# Redesigning an antibody Fv against a PqqD family peptide chaperone

The target was a bacterial HPr-rel-A system PqqD family peptide chaperone.

Target sequence: MKINPNLAINDTGFAFDPMTGHSYTLNSVALEIVQRLKQGQTEEEIATGLADEFDADPVIILKDLLDFIEILRNYELLEHE

Starting Fv, with VH and VL each numbered sequentially: VH: QVQLVQSGAEVKKPGSSVKVSCKASGGTISLFRISWVRQAPGQGLEWMGWIFPLFGITNYAQKFQGRVIITADESSNTAYMELNSLKSEDTAVYYCAKKQELITIGFRKKHASFSNIWGQGTMVTVSS VL: DIVLTQTPLSLPVSLGDQASISCRSSQSVVFPAGDTYLHWYLQKPGQSPKLLIYKVSNRFSGVPDRFSGSGSGTDFTLKISRVEAEDLGVYFCSQRARGGASTFGAGTKLELK

Folding the sequences together gives this model.
Amino acid sequence: MKINPNLAINDTGFAFDPMTGHSYTLNSVALEIVQRLKQGQTEEEIATGLADEFDADPVIILKDLLDFIEILRNYELLEHE
Amino acid sequence: QVQLVQSGAEVKKPGSSVKVSCKASGGTISLFRISWVRQAPGQGLEWMGWIFPLFGITNYAQKFQGRVIITADESSNTAYMELNSLKSEDTAVYYCAKKQELITIGFRKKHASFSNIWGQGTMVTVSS
Amino acid sequence: DIVLTQTPLSLPVSLGDQASISCRSSQSVVFPAGDTYLHWYLQKPGQSPKLLIYKVSNRFSGVPDRFSGSGSGTDFTLKISRVEAEDLGVYFCSQRARGGASTFGAGTKLELK
Repeated sequence: MKINPNLAINDTGFAFDPMTGHSYTLNSVALEIVQRLKQGQTEEEIATGLADEFDADPVIILKDLLDFIEILRNYELLEHE
Repeated sequence: QVQLVQSGAEVKKPGSSVKVSCKASGGTISLFRISWVRQAPGQGLEWMGWIFPLFGITNYAQKFQGRVIITADESSNTAYMELNSLKSEDTAVYYCAKKQELITIGFRKKHASFSNIWGQGTMVTVSS
Repeated sequence: DIVLTQTPLSLPVSLGDQASISCRSSQSVVFPAGDTYLHWYLQKPGQSPKLLIYKVSNRFSGVPDRFSGSGSGTDFTLKISRVEAEDLGVYFCSQRARGGASTFGAGTKLELK
């Protein structure tokens, strides 16, 4: 799974896709997840990292992460297959 | 409340250029997607292009590619549309518009809002 | 470019009539997420266009509930359940395709008989 290669993202979480005309604002956690996906991390790697960062259960974080990834897909922040 | 105010009417000769301004208030133009649309007298609406100034990204309609230049100046909070090599067929009212869906995404929440705000229009007459 | 064909181009009505305006696209404008950026505008003489309906069926803020939009694929409809004098003018459909380009229909003039 890859982030949409056309997506312009800045350091404060503003994003724009010129192909769709969609504008986005991402909070700090959402931006971190998107950046880890751009680095090629797997869902399990991201969930572990977030669970360590927040001292939380990685199983719970993974469930919420998968839901978040579907939000990214539905709003076209992920590359099409 | 966001408002877009355009420059006044212009009369131009064929072969010349026009630059129409679109000043924003109630918001920061760099965060807007500003579209330009024209309407010849008694005719329909025709999209010309847009700019998203924060990222410096533009998109031009194929018909106007090579003749239109859309820019923005963040210090004056103003977008511009310049149309070159004017012809009589370019006689129209030119509108700027903020037409934008903004999607806010957090780890466990999302929200989308839709914005549609038009300038008052600028009549450009091209006559010999 | 995607062509939007509006029918009819002129629609004479009496006040209180129901009105229906069609917009047909030359190809599907559905995004992978299922959204369709098909919008309806009303333009009165000497004014800029005003948004009525966005994304097929969503009424914009302040638009009366006598306006409704519907459709899917390539066929879209705007309905006015009871025409009022303030509804007279030219109605445009518009679309935004992937790639960011936009087009408009030729317009439908809603006018008194």

Every structure and binding outcome described here was predicted by computation rather than measured.

## 1. VH F55L

The first variant carried VH F55L in CDR-H2, and the modelled interface deteriorated sharply. The phenylalanine had lain against target A8, I9, N10, A15 and F16. With leucine, the Fv could not be placed reliably on the target. This broad patch probably needed a flat ring that a smaller, branched side chain could not replace.

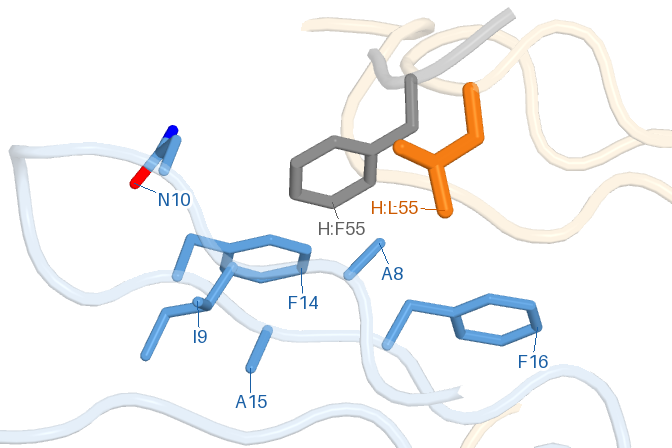
VH F55L beside target A8, I9, N10 and F14 to F16, with the old side chain in gray, the new one in orange and target residues in blue. Each close-up shows one of several predicted models, with close polar atoms joined by dashes; the discussion ignores those that don't recur across predictions.

## 2. VH F52W, I57V, L102P and R108V

Combining VH F52W, I57V, L102P and R108V made the modelled interface much worse. In the starting design, VH F52 and I57 had covered target F16, VH L102 had met target S23 and Y24, and VH R108 had formed a salt bridge with target D64. No dependable pose emerged. Proline may have distorted CDR-H3, and valine could not supply the salt bridge, but the effects were not separated.

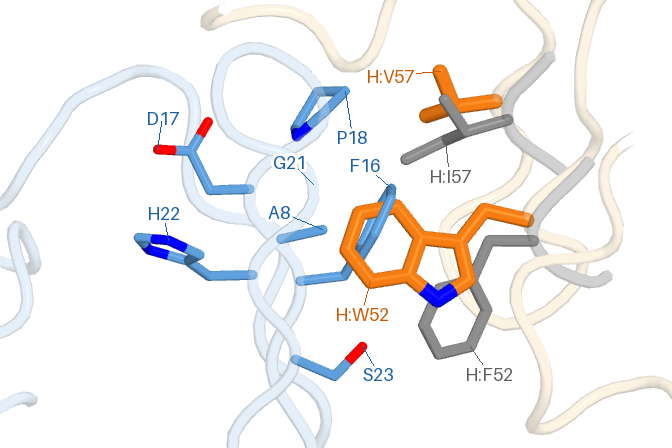
VH F52W and I57V near target F16, P18 and S23, with the variant laid onto the earlier design's pose.

## 3. VH L102H

With VH L102H in CDR-H3, the modelled interface improved. Leucine had simply rested against target S23 and Y24. Histidine kept those contacts, reached target F14 and T25, and hydrogen-bonded to target S23 and T25. Its polar ring apparently suited this hydroxyl-bearing strand. Nearby, VH E101 gained a hydrogen bond to target H22, although some packing was lost elsewhere. This variant became the best design so far.

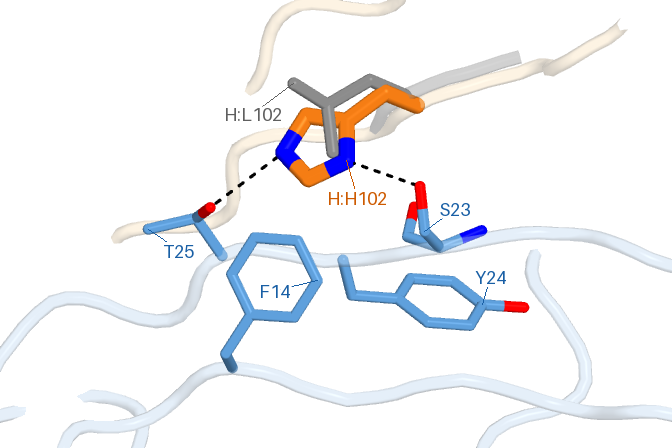
VH L102H with target F14, S23, Y24 and T25.

## 4. VH I105L

Adding VH I105L in CDR-H3 improved the modelled interface again, and the replacement was carried forward. Both residues made backbone hydrogen bonds with target T25 and N27, but the side chain exchanged contacts with target F68 and L77 for contact with target Y24. Moving the branch point away from the backbone may have eased the fit beside the strand, though the contacts alone did not explain the gain.

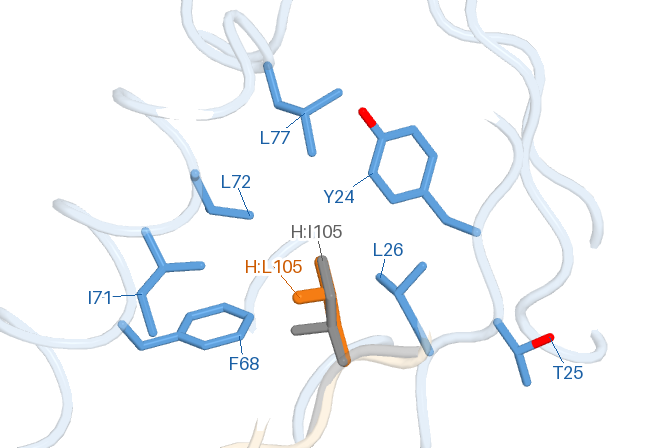
VH I105L among target Y24, T25, L26, F68 and L77.

## 5. VH F52L, F55W, E101K and I103V

A large deterioration of the modelled interface followed VH F52L, F55W, E101K and I103V. The two phenylalanines had shared target F16, while VH E101 and I103 had contacted target H22 and paired with the target backbone. The variant's position was too uncertain to assign new contacts. Reshaped aromatic packing and the charge reversal beside target H22 were both plausible causes.

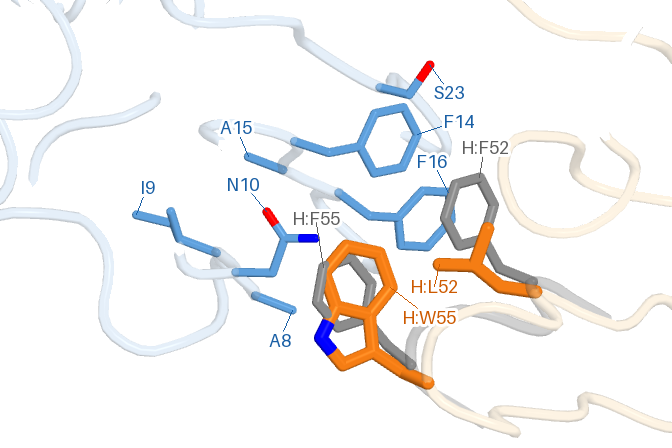
VH F55W and F52L with target A8 to N10, F14 to F16 and S23.

## 6. VH F52L with VL F31V, R96E and G99A

The modelled interface deteriorated when VH F52L was combined with VL F31V, R96E and G99A. VH L52 still reached target F16 but lost target F14 and S23. The hydrogen bonds from VL R96 and G99 to the backbone of target T20 and M19 disappeared, and neither VL V31 nor E96 held a steady contact. These losses probably outweighed the gains elsewhere, including a hydrogen bond from VH R33 to target G21.

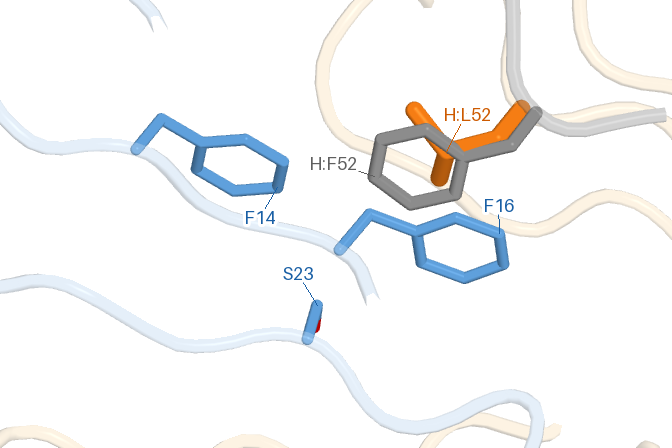
VH F52L beside target F14, F16 and S23.

## 7. VH P53S

VH P53S in CDR-H2 left the modelled interface essentially unchanged and was not kept. Neither proline nor serine made lasting contact with the target, and the loop apparently did not depend on the rigidity of proline.

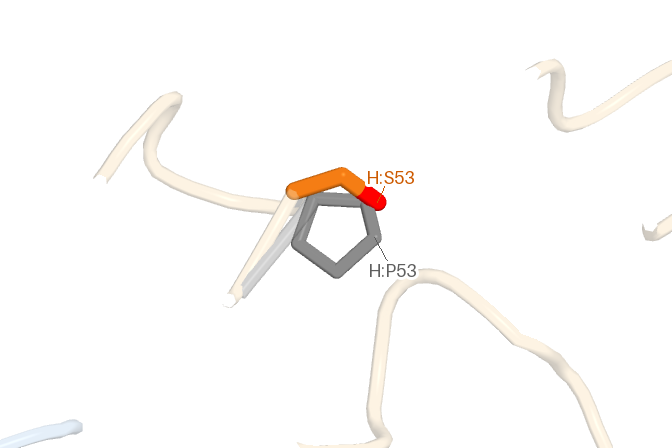
VH P53S, with no target residue close enough to be drawn.

## 8. VL A33G

The CDR-L1 replacement VL A33G made little difference to the modelled interface. Alanine had touched target E76 and formed a backbone hydrogen bond to it, whereas glycine only grazed target N74 and E76. Those interactions therefore seemed dispensable. The best design so far retained alanine.

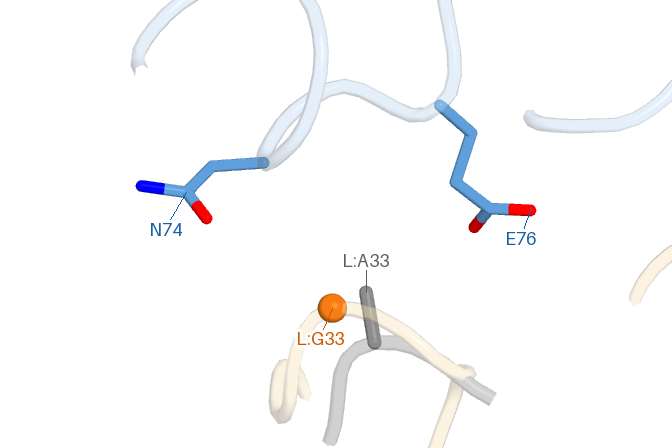
VL A33G near target N74 and E76.

## 9. VL A33L

Enlarging the same residue through VL A33L also left the modelled interface about level. Leucine lay against target N74 and E76 but lacked the backbone hydrogen bond. The position appeared tolerant of both smaller and larger residues, and this variant was not adopted.

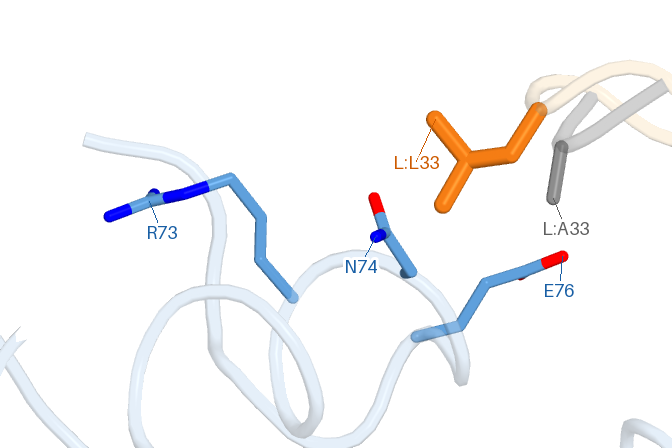
VL A33L near target R73, N74 and E76.

## 10. VH F52Y

The modelled interface held steady with VH F52Y in CDR-H2. Tyrosine preserved contact with target F16 and S23, while both it and VH H102 lost touch with target F14. Keeping an aromatic ring against target F16 seemed sufficient, and the hydroxyl brought no evident benefit. The best design so far stayed as it was.

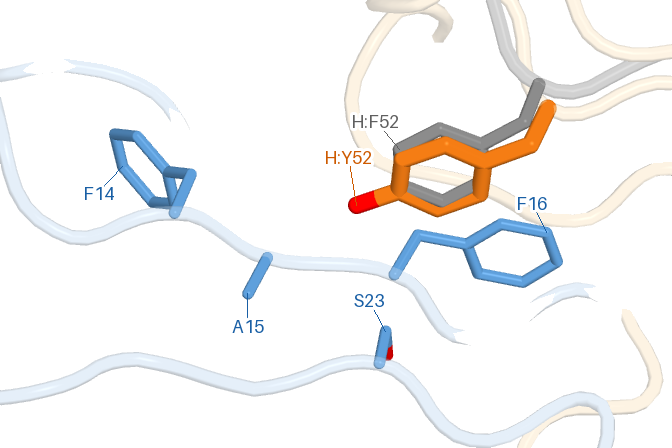
VH F52Y with target F14, A15, F16 and S23.

## 11. VH Q100K with VL Y37V, R96V and G99A

Together, VH Q100K and VL Y37V, R96V and G99A caused the modelled interface to deteriorate severely. Each original residue had supplied a hydrogen bond, to target S23, H22, T20 and M19 respectively. The variant had no trustworthy binding pose. Disturbing so much of the polar network around one target turn was a likely cause, though no single replacement could be blamed.

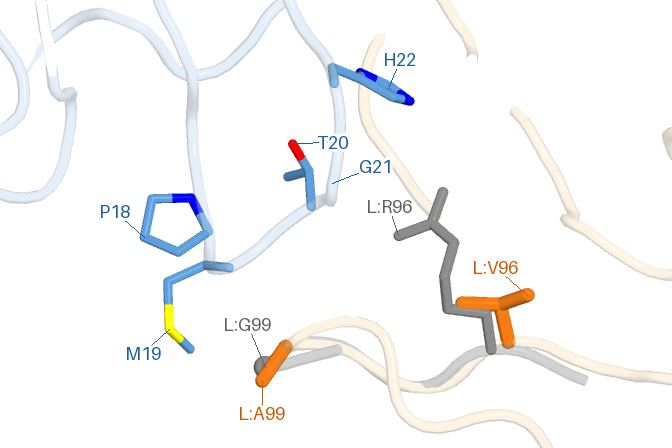
VL G99A and R96V beside target P18 to H22.

## 12. VH L31K and H102Y with VL R96K and R98Y

The variant bearing VH L31K and H102Y with VL R96K and R98Y had a far poorer modelled interface. VH Y102 merely touched target S23, without histidine's hydrogen bonds to target S23 and T25. VL Y98 met target T20 but gave up the salt bridge to target E76, and VH K31 scarcely reached target F14. VL K96 kept its bond to the target T20 backbone and added one to target H22. The polar losses at VH 102 and VL 98 were thus the likeliest explanations.

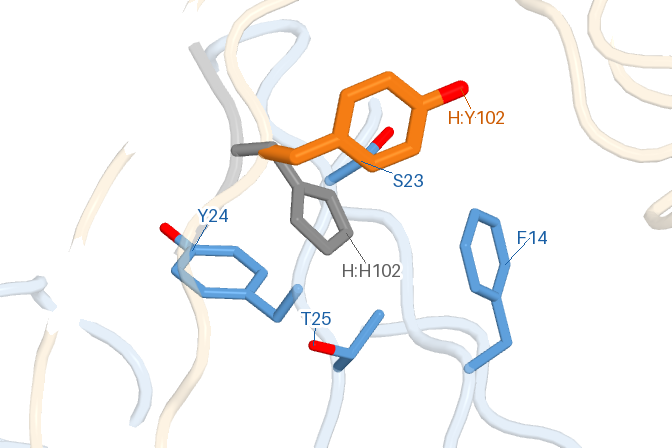
VH H102Y with target F14, S23, Y24 and T25.

## 13. VH I57L

No clear change in the modelled interface came from VH I57L in CDR-H2, and isoleucine stayed. Both isomers contacted target F16, suggesting that either shape served this hydrophobic contact. The backbone hydrogen bond between VL A33 and target E76 was lost, again without apparent cost.

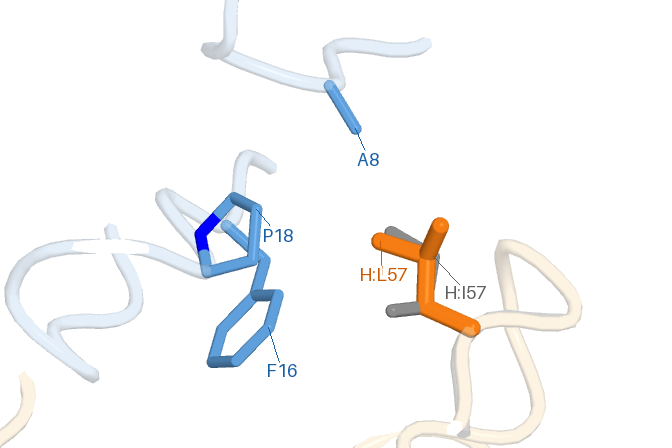
VH I57L near target A8, F16 and P18.

## 14. VH F107R

With VH F107R in CDR-H3, the modelled interface deteriorated. Phenylalanine had nestled among target V29, I33, I61, D64, L65 and F68, a mostly hydrophobic pocket between helices. Arginine made only glancing contacts with target N27, V29, D64 and F68. Its charged group was probably too costly to bury, even with an aspartate nearby.

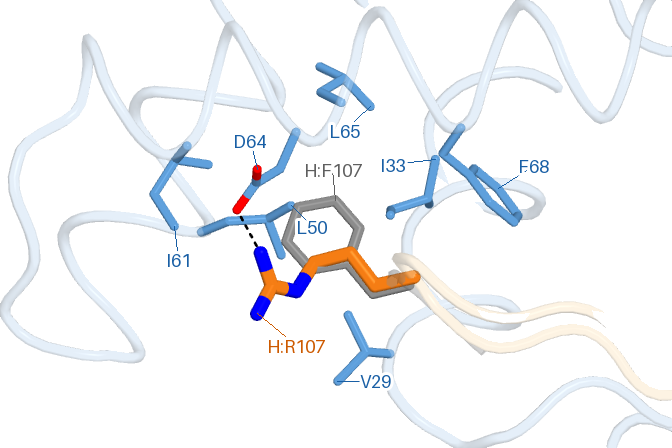
VH F107R among target V29, I33, I61, D64, L65 and F68.

## 15. VL P32H

After VL P32H in CDR-L1, the modelled interface was neither better nor worse. Proline had only brushed target E76, whereas histidine contacted target R73, N74 and E76 and made a backbone hydrogen bond to the last. Neighbouring VL A33 lost its own hold on target E76, so the loop seemed mainly to redistribute its contacts. Proline was retained.

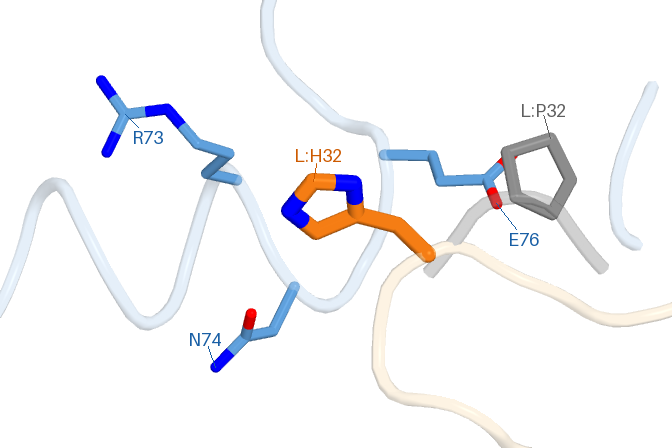
VL P32H beside target R73, N74 and E76, with the old binder laid onto the new pose.

## 16. VH F107I

VH F107I gave a modelled interface comparable to that of the best design so far and was not carried forward. Isoleucine kept contact with target V29, I33 and D64 but not with target I61, L65 or F68. Set beside the arginine result, this suggested that hydrophobic character mattered more here than filling the whole pocket.

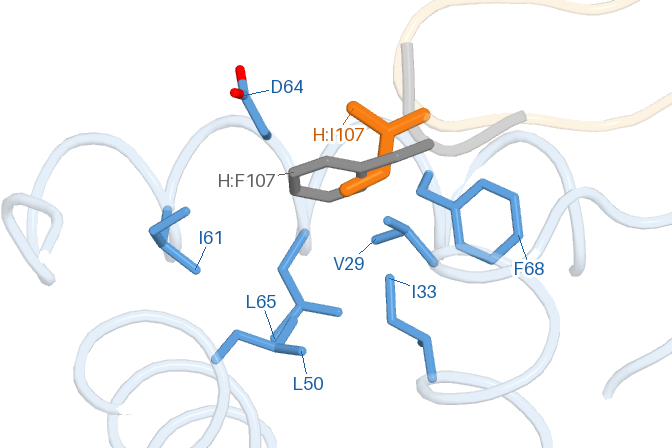
VH F107I among target V29, I33, I61, D64, L65 and F68.

## 17. VH L31E, R33L and F52Y with VL A33L

The modelled interface improved with VH L31E, R33L and F52Y plus VL A33L, and all four replacements were kept. In CDR-H1, VH E31 still contacted target F14, while VH L33 retained target F16 and added target G21. VH Y52 lay against target F16 and S23. VL L33 met target N74 and Y75 in place of E76, and VL P32 gained target T20, H22 and Y75.

VH F52Y and VL A33L had each been neutral alone, so the gain presumably arose from the CDR-H1 replacements or from the combination. Leucine may have suited the nonpolar surface of target F16 better than arginine, but no variant isolated that effect.

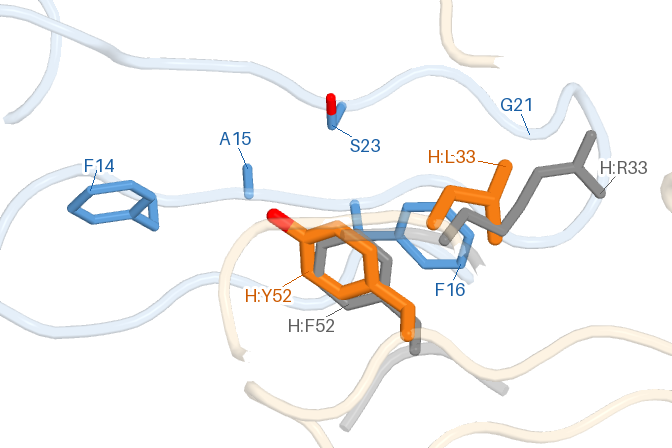
VH F52Y and R33L with target F14, F16, G21 and S23.

## 18. VH L54W, I103S and T104H with VL R96K

Introducing VH L54W, I103S and T104H with VL R96K led to a steep deterioration of the modelled interface. VH S103 preserved backbone pairing with target S23 and T25 and hydrogen-bonded to target H22, but lost isoleucine's packing against target H22 and Y75. VH W54 added contact with target N10, VH H104 settled against target T25, and VL K96 kept the bond to target T20. Lost hydrophobic bulk at VH 103 was a plausible cause, although the other replacements could have contributed.

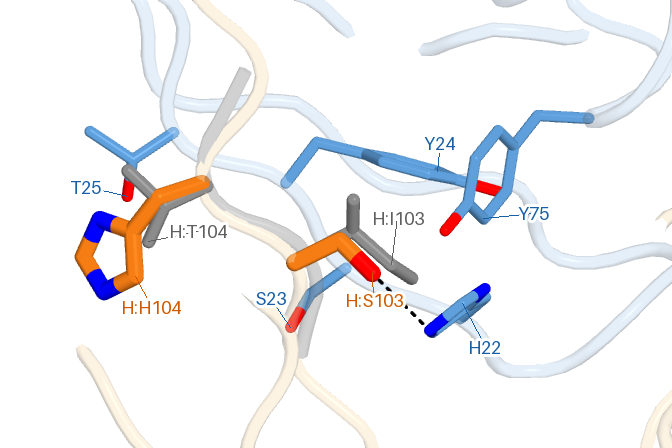
VH I103S and T104H beside target H22 to T25 and Y75.

## The final design and what the target favored

The best design overall was variant 17, which carried VH L31E, R33L, F52Y, L102H and I105L with VL A33L. Its modelled interface was confidently predicted and greatly improved over the start.

Final sequence: VH: QVQLVQSGAEVKKPGSSVKVSCKASGGTISEFLISWVRQAPGQGLEWMGWIYPLFGITNYAQKFQGRVIITADESSNTAYMELNSLKSEDTAVYYCAKKQEHITLGFRKKHASFSNIWGQGTMVTVSS VL: DIVLTQTPLSLPVSLGDQASISCRSSQSVVFPLGDTYLHWYLQKPGQSPKLLIYKVSNRFSGVPDRFSGSGSGTDFTLKISRVEAEDLGVYFCSQRARGGASTFGAGTKLELK

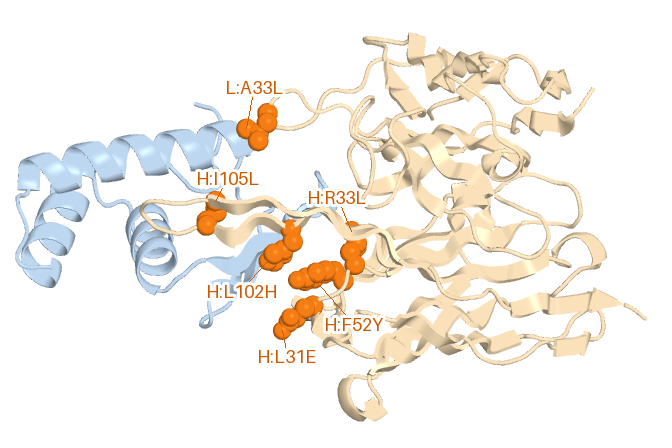
The whole final complex, with the target in pale blue, the binder in pale orange and side chains that differ from the start as orange spheres.

The predictions favored a CDR-H3 whose backbone paired with target S23, T25 and N27 through VH 101, 103 and 105. Along this stretch, the clearest preferences were a hydrogen-bonding histidine at VH 102 and leucine at VH 105, each supported by a single replacement. VH 107 called for a hydrophobic side chain in the helical pocket, where phenylalanine and isoleucine both served.

Around target F14 and F16, the predictions favored phenylalanine at VH 55, accepted phenylalanine or tyrosine at VH 52, and accepted isoleucine or leucine at VH 57. Polar contacts completed the interface: VH Q100, VL Y37, VL R96 and VL G99 hydrogen-bonded to the target segment from M19 to S23, while VH R108 and VL R98 formed salt bridges with target D64 and E76. VH 53, VL 32 and VL 33 tolerated the changes tried.

The replacements most clearly disfavored were leucine at VH 55 and arginine at VH 107. Less directly, because the evidence came from combined replacements, the predictions also argued against proline or tyrosine at VH 102, a small polar residue at VH 103, and stripping away the surrounding hydrogen bonds and salt bridges.